The target is a K Homology domain-containing protein from Nocardia puris, possibly just one domain of it. The binding site spans several strands and their adjoining loops, mixing hydrophobic patches with polar and charged side chains.

Target sequence: MAERRSSATETVTIGTTIYTVAMSTFVATLTGPRGATYTAVENIRSGTWSVITGSGRPLTVGGRVVRMRRHGNQFEVLGPAGPHSR

The binder is a 125-residue nanobody, which starts as: EVQLLESGGGLVQPGGSLRLSCAASGRTSRIYAMGWFRQAPGKGREFVATIRWRDGSTYYGDSVKGRFTISRDNSKNTAYLQMNSLRAEDTAVYYCAAIAFGSGDYDDDDFYIYWGQGTQVTVSS

Predicted complex (target, then binder):
Amino acid sequence: MAERRSSATETVTIGTTIYTVAMSTFVATLTGPRGATYTAVENIRSGTWSVITGSGRPLTVGGRVVRMRRHGNQFEVLGPAGPHSR
Amino acid sequence: EVQLLESGGGLVQPGGSLRLSCAASGRTSRIYAMGWFRQAPGKGREFVATIRWRDGSTYYGDSVKGRFTISRDNSKNTAYLQMNSLRAEDTAVYYCAAIAFGSGDYDDDDFYIYWGQGTQVTVSS
Repeated sequence: MAERRSSATETVTIGTTIYTVAMSTFVATLTGPRGATYTAVENIRSGTWSVITGSGRPLTVGGRVVRMRRHGNQFEVLGPAGPHSR
Repeated sequence: EVQLLESGGGLVQPGGSLRLSCAASGRTSRIYAMGWFRQAPGKGREFVATIRWRDGSTYYGDSVKGRFTISRDNSKNTAYLQMNSLRAEDTAVYYCAAIAFGSGDYDDDDFYIYWGQGTQVTVSS
């Protein structure tokens, strides 16, 4: 049943942008359609993941900092930043 | 607020070794983790290794597991990356990263990354 789930083809949608995910333990690399890369990092205090842009600042959508929850090798974007939220 | 000083890159033959160093200064009390990412020409930035500062836990990208070792010296706020069994595909600019809690524009739990200047590693016969 359980097989290693490392894949460069996994994606996450944040706002309207689709990112390719390369996951490693508590760090993941998100690559946008123009090749920009962001870093996702697990905050062990909250159990959620932050997204940090190439400039080193937190990613925001609609003025709010993006947060995610990990399910295996997939991310669920939380709150209004998710693909099904306002 | 956090400044990074990198050293240790260079040219090496396949199968060889190099050690990278990254010394943090400034507001180092906010550091959550330190590590390296790398970027080869024409490719995106790839995660290499991190060490979580609080407990010393280490994590590696799949392509470097078993060959690279990240470590730290707490007294010097310095991380080290020992790179063994180097291959041509390890050729890249290696960027030290300090992942730290933010300094005021956002929630104290928000992370920032402070990047080093980058160090060229070239593996070539």

All structures and binding effects here are computed, and none has been measured. Residues are numbered sequentially along each chain, not by an antibody scheme. Each variant is built on and compared with the parent sequence, the best design so far.

What happens when CDR3 changes from D to N at position 108? Predicted affinity falls sharply. Binder D108 has no steady target contact, yet removing its charge leaves no reliable binding pose. The contacts do not explain why.

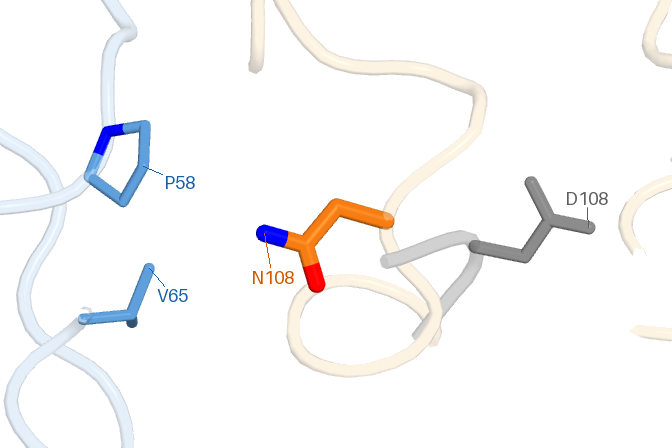
D to N at position 108 is shown with target P58 and V65, with the old side chain gray, the new one orange and the target blue. Only one of the repeated predictions is pictured each time, with dashes for its possible hydrogen bonds; the text goes by what most predictions agree on, which may be fewer bonds.

How does R to S at position 54 in CDR2 fare alongside D to E at position 109 in CDR3? Predicted affinity drops steeply, and no dependable pose emerges. Binder R54 has no stable contact and D109 only grazes target N43 and S50, so neither offers a clear cause.

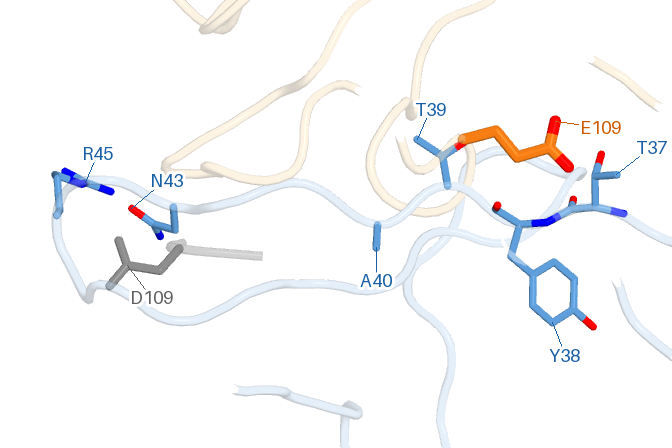
D to E at position 109 is overlaid on the parent's pose, with target T39, N43 and R45.

What about D to P at position 109 alone? The result is a large fall in predicted affinity, again without a reliable pose. The binder has little direct contact to lose here, but proline restricts the backbone and may distort CDR3.

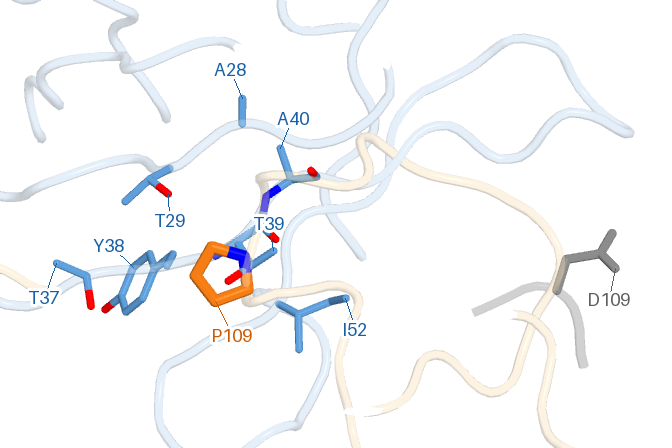
D to P at position 109 is overlaid on the parent's pose, with target T37, T39 and I52.

What follows from F to V at position 111 in CDR3? Predicted affinity rises, and this variant becomes the parent sequence. The ring lies against target V41, N43, S50 and I52, and valine keeps all but V41. Binder R52 gains a salt bridge with target E42, and binder F101 meets target N43. The smaller side chain may let the surfaces settle together differently, even though binder Y32 loses several contacts and binder R30 nears the like-charged target R45.

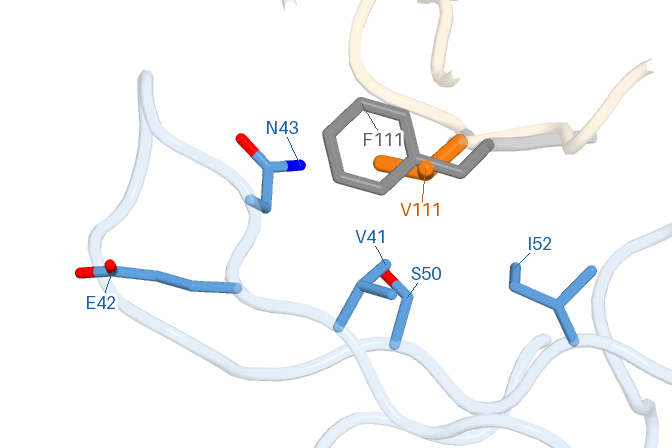
F to V at position 111 is shown with target V41, N43, S50 and I52.

How do Y to N at position 32 in CDR1 and T to D at position 50 in CDR2 affect binding? Together they cause a sharp fall in predicted affinity. Binder N32 still touches target I44 but lacks tyrosine's hydrogen bond to the target E42 backbone. Binder D50 puts a charge against the nonpolar ring of target F26. Either change could be costly.

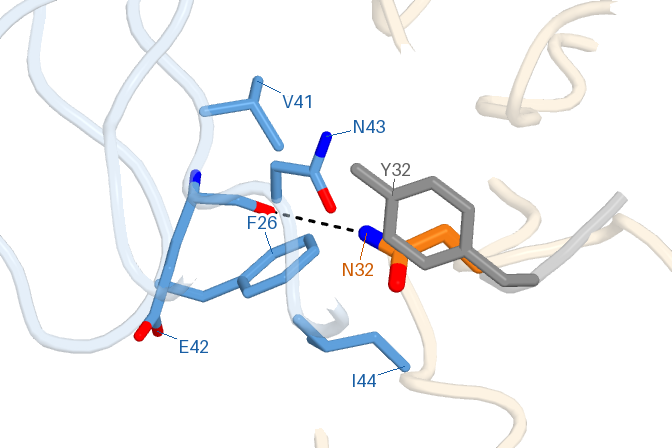
Y to N at position 32 is shown with target F26, E42 and I44.

What does I to M at position 99 in CDR3 do? Predicted affinity falls a long way, and no pose is convincing. Isoleucine rests on target F26 and V41. Methionine is also hydrophobic, so the compact, branched shape probably matters.

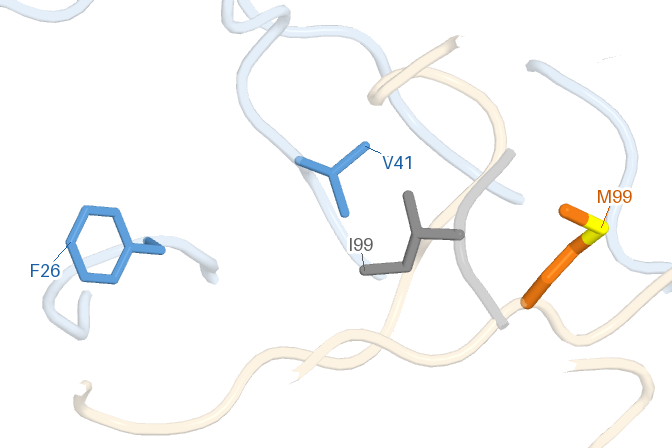
I to M at position 99 is shown with target F26 and V41.

What comes of combining Y to S at position 32, T to F at 50, and, in CDR3, Y to K at 112 and I to F at 113? Predicted affinity falls heavily, and the pose shifts. Binder S32 only brushes target I44, while binder F50 stays on target F26. Binder K112 gives up tyrosine's packing on target R57 and P58, and binder F113 keeps target I52 but loses T39 and a backbone hydrogen bond to G56. Salt bridges to target R45 and R67 also disappear. No single substitution can be blamed.

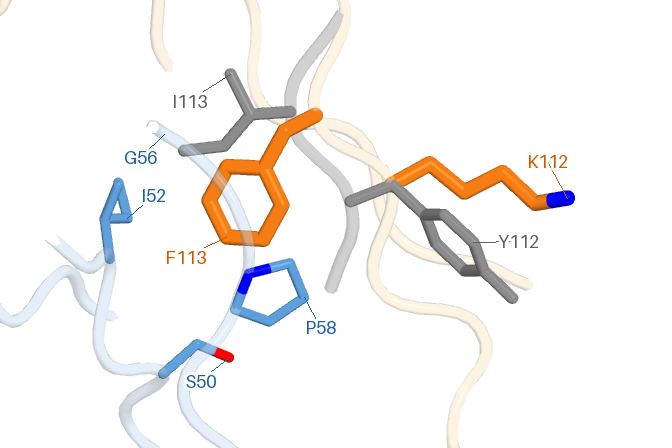
I to F at position 113 and Y to K at 112 are shown with target I52, G56 and P58, with the old binder overlaid on the new pose.

What is the effect of Y to L at position 59 in CDR2 with D to I at position 107 in CDR3? Predicted affinity falls. Leucine preserves the packing on target T25 and F26, but isoleucine cannot replace aspartate's salt bridge with target R67. The bridge from binder R52 to target E42 goes too, and these lost charge pairs may contribute.

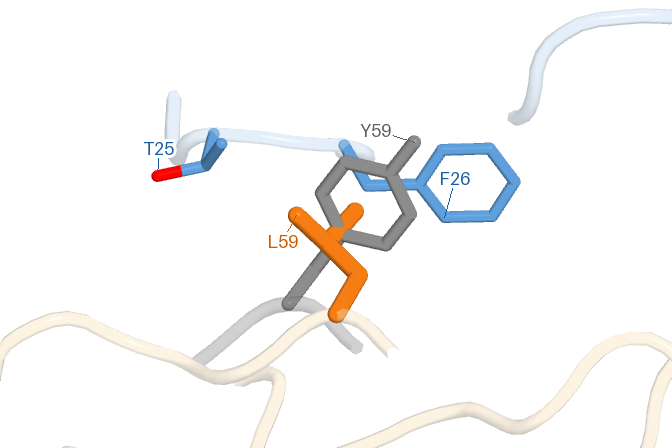
Y to L at position 59 is shown with target T25 and F26.

How does CDR2 respond to T to V at position 50 and R to L at position 52? Predicted affinity rises, and both enter the parent sequence. Both positions touch target F26 before and after, and binder Y32 regains contact with it. Nonpolar surroundings for that ring plausibly outweigh the loss of arginine's salt bridge with target E42.

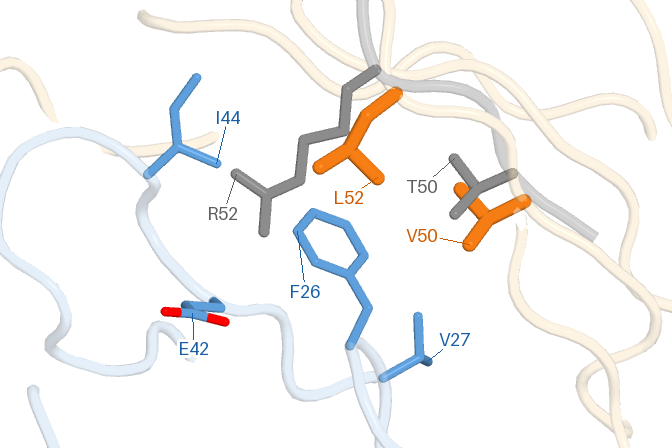
R to L at position 52 and T to V at 50 are shown with target F26, V27 and E42.

What results from Y to S at position 59 plus D to N at positions 107, 108 and 109? The outcome is a rise in predicted affinity, and all four are carried forward. Binder S59 still touches target F26 and adds hydrogen bonds to target S24 and the T25 backbone. Binder N108 and N109 turn glancing contacts into hydrogen bonds from their backbones to target R45 and N43, respectively, while position 107 remains out of steady contact. Binder Y106 also gains a hydrogen bond to target R57. The credit is shared, and since N108 fared badly alone in the starting design, its effect seems to depend on context.

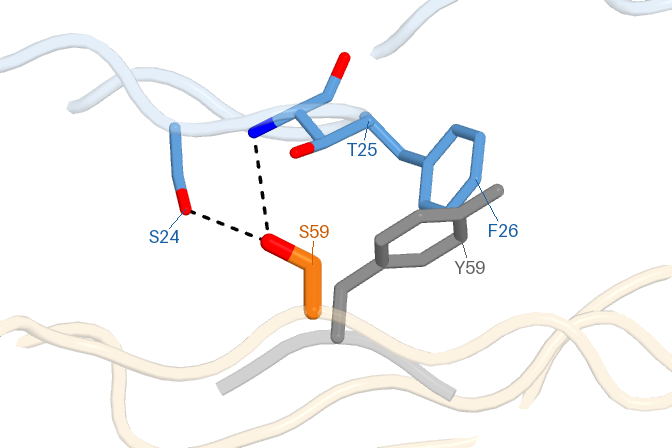
Y to S at position 59 is shown with target S24, T25 and F26.

Where do L to W at position 52 and, in CDR3, F to E at position 101 lead? Predicted affinity drops sharply. Tryptophan reaches target I44 as well as F26. Glutamate forms a salt bridge with target R45 but abandons phenylalanine's packing on N43 and I44, and binder Y106 leaves target R57. The new contacts apparently do not make up for those lost.

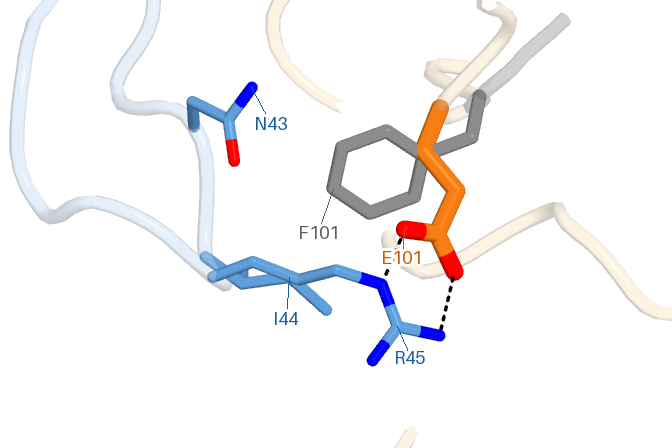
F to E at position 101 is shown with target N43, I44 and R45.

How does the binder take S to Q at position 59 with N to S at position 109? There is a steep fall in predicted affinity, with no trustworthy pose. Glutamine may be too long to reproduce serine's hydrogen bonds to target S24 and T25, though the change at 109, whose backbone bonds to target N43, could also matter.

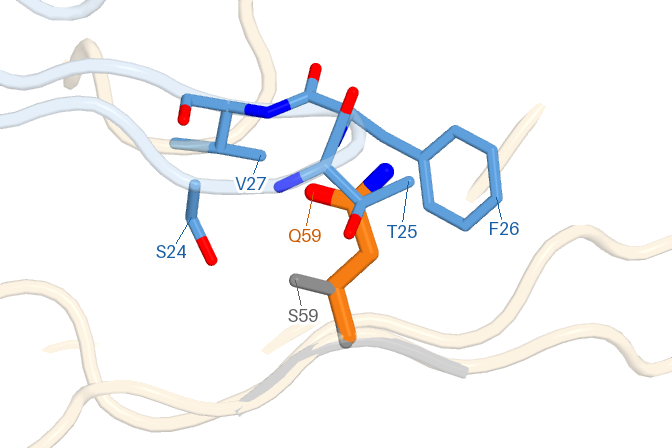
S to Q at position 59 is overlaid on the parent's pose, with target S24, T25 and F26.

What if L to S at position 52 accompanies I to V at position 113? Predicted affinity falls greatly. Binder S52 still touches target F26 but offers less nonpolar surface, and binder S57 and S59 lose that ring. Valine keeps target I52 and the backbone bond to G56 but no longer reaches T39. Two hydrophobic patches seem to weaken at once.

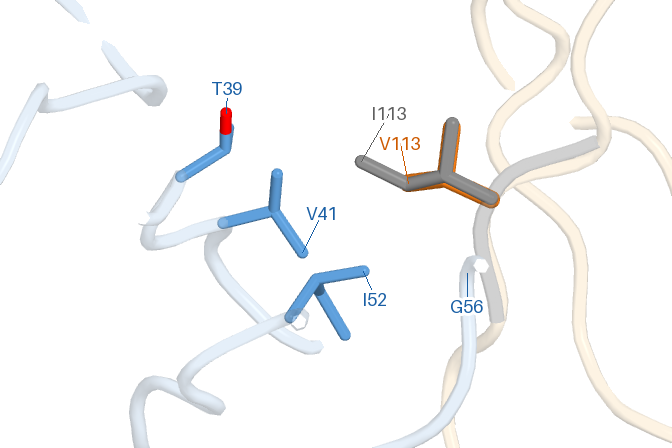
I to V at position 113 is shown with target T39, I52 and G56.

And I to A at position 113 by itself? Predicted affinity falls. The backbone bond to target G56 survives, but packing on target T39 and I52 vanishes, and binder V111 loses target S50 and I52. Isoleucine thus appears to support its neighbor's contacts as well as making its own.

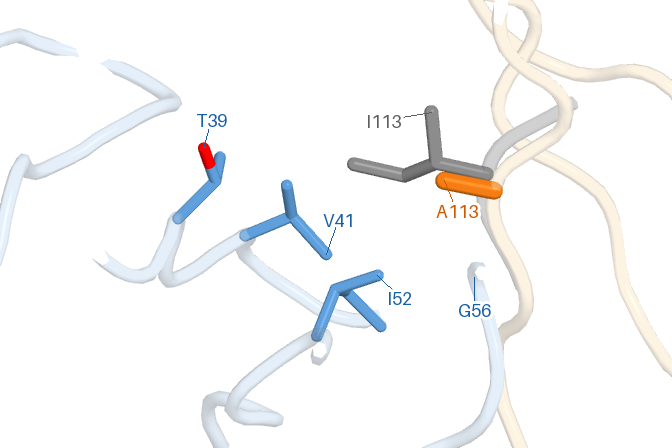
I to A at position 113 is shown with target T39, I52 and G56.

What happens with Y to N at position 32, R to N at 54, Y to K at 106 in CDR3 and Y to H at 112? Predicted affinity falls sharply. Binder N32 again loses the bond to target E42, while position 54 still only grazes target I44. Binder K106 drops tyrosine's hydrogen bond and packing with target R57, which may repel it. Binder H112 trades target R57 and P58 for contact and a hydrogen bond with G56. Losing three contacting tyrosines probably hurts, though their shares are unknown.

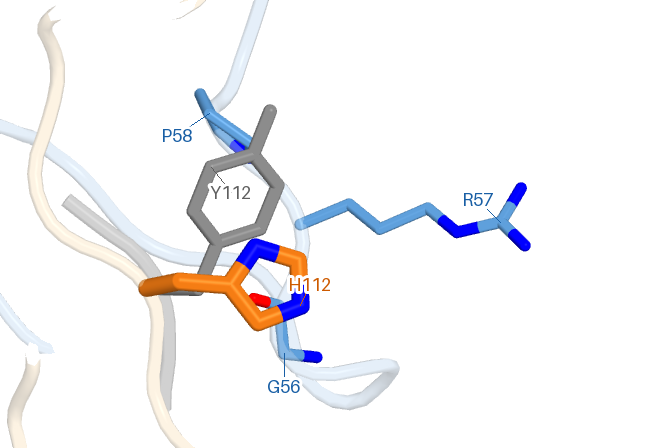
Y to H at position 112 is shown with target G56, R57 and P58.

How does I to S at position 113 compare with the parent sequence? It brings a large fall in predicted affinity. Serine hydrogen-bonds to the target G56 backbone but loses the packing on T39 and I52, and binder D110 loses its salt bridge with target R67. A small polar group seems poorly suited to this patch.

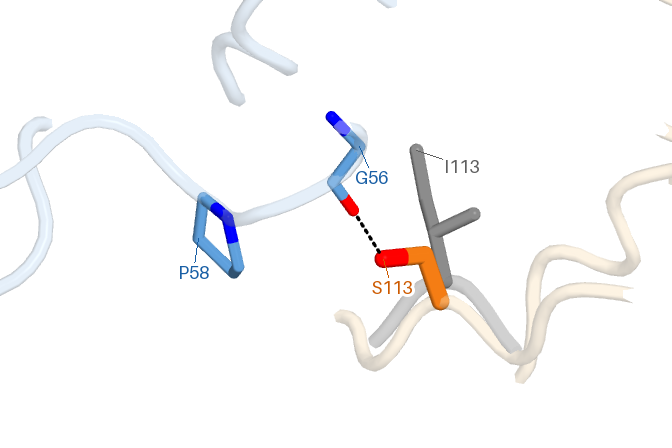
I to S at position 113 is shown with target G56 and P58, with the old binder overlaid on the new pose.

What do S to G at position 59 and I to L at position 113 produce? Predicted affinity falls. Leucine retains isoleucine's contacts with target T39, I52 and G56, although binder V111 loses target S50. Glycine forfeits serine's hydrogen bonds and merely skims target S24, T25 and F26. That is the more visible loss, but the two substitutions are not tested separately.

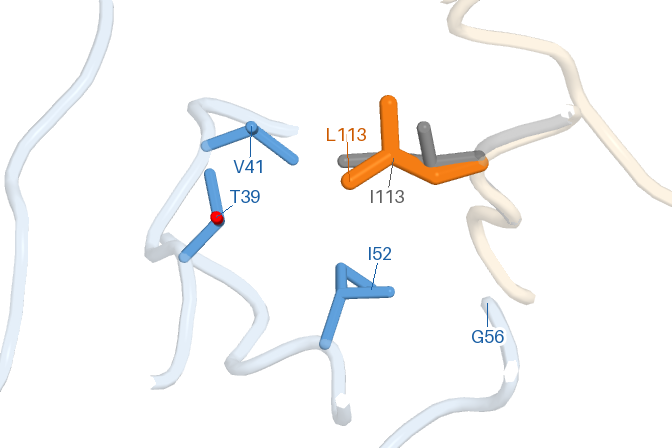
I to L at position 113 is shown with target T39, I52 and G56.

The best design overall carries V50, L52, S59, N107, N108, N109 and V111. Its predicted affinity is far above that of the starting design, and its interface is modelled with confidence.

Its sequence is: EVQLLESGGGLVQPGGSLRLSCAASGRTSRIYAMGWFRQAPGKGREFVAVILWRDGSTSYGDSVKGRFTISRDNSKNTAYLQMNSLRAEDTAVYYCAAIAFGSGDYNNNDVYIYWGQGTQVTVSS

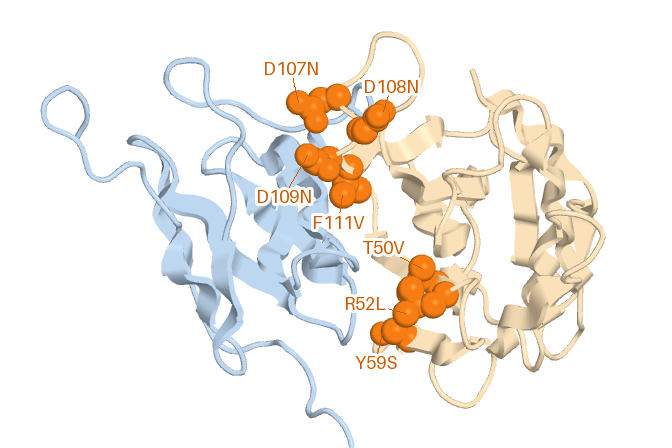
The whole complex is shown with the target pale blue, the binder pale orange and the side chains that differ from the start as orange spheres.

For this target, the predictions favor compact, branched hydrophobic side chains on the binder: V50 and L52 against target F26, I99 against target V41, and V111 and I113 around target I52. They also favor keeping the binder's aromatic Y32 and F101 beside target I44, and Y106 and Y112 beside target R57, although these were only changed in combinations. The preferred polar contacts are binder S59 with target S24 and T25, the binder backbone at 108 and 109 with target R45 and N43, and binder D110 with target R67. The predictions argue against methionine at binder position 99, proline at 109 and small side chains at 113. More tentatively, they discourage placing a charge at binder position 50 or giving up aromatic packing to gain a salt bridge.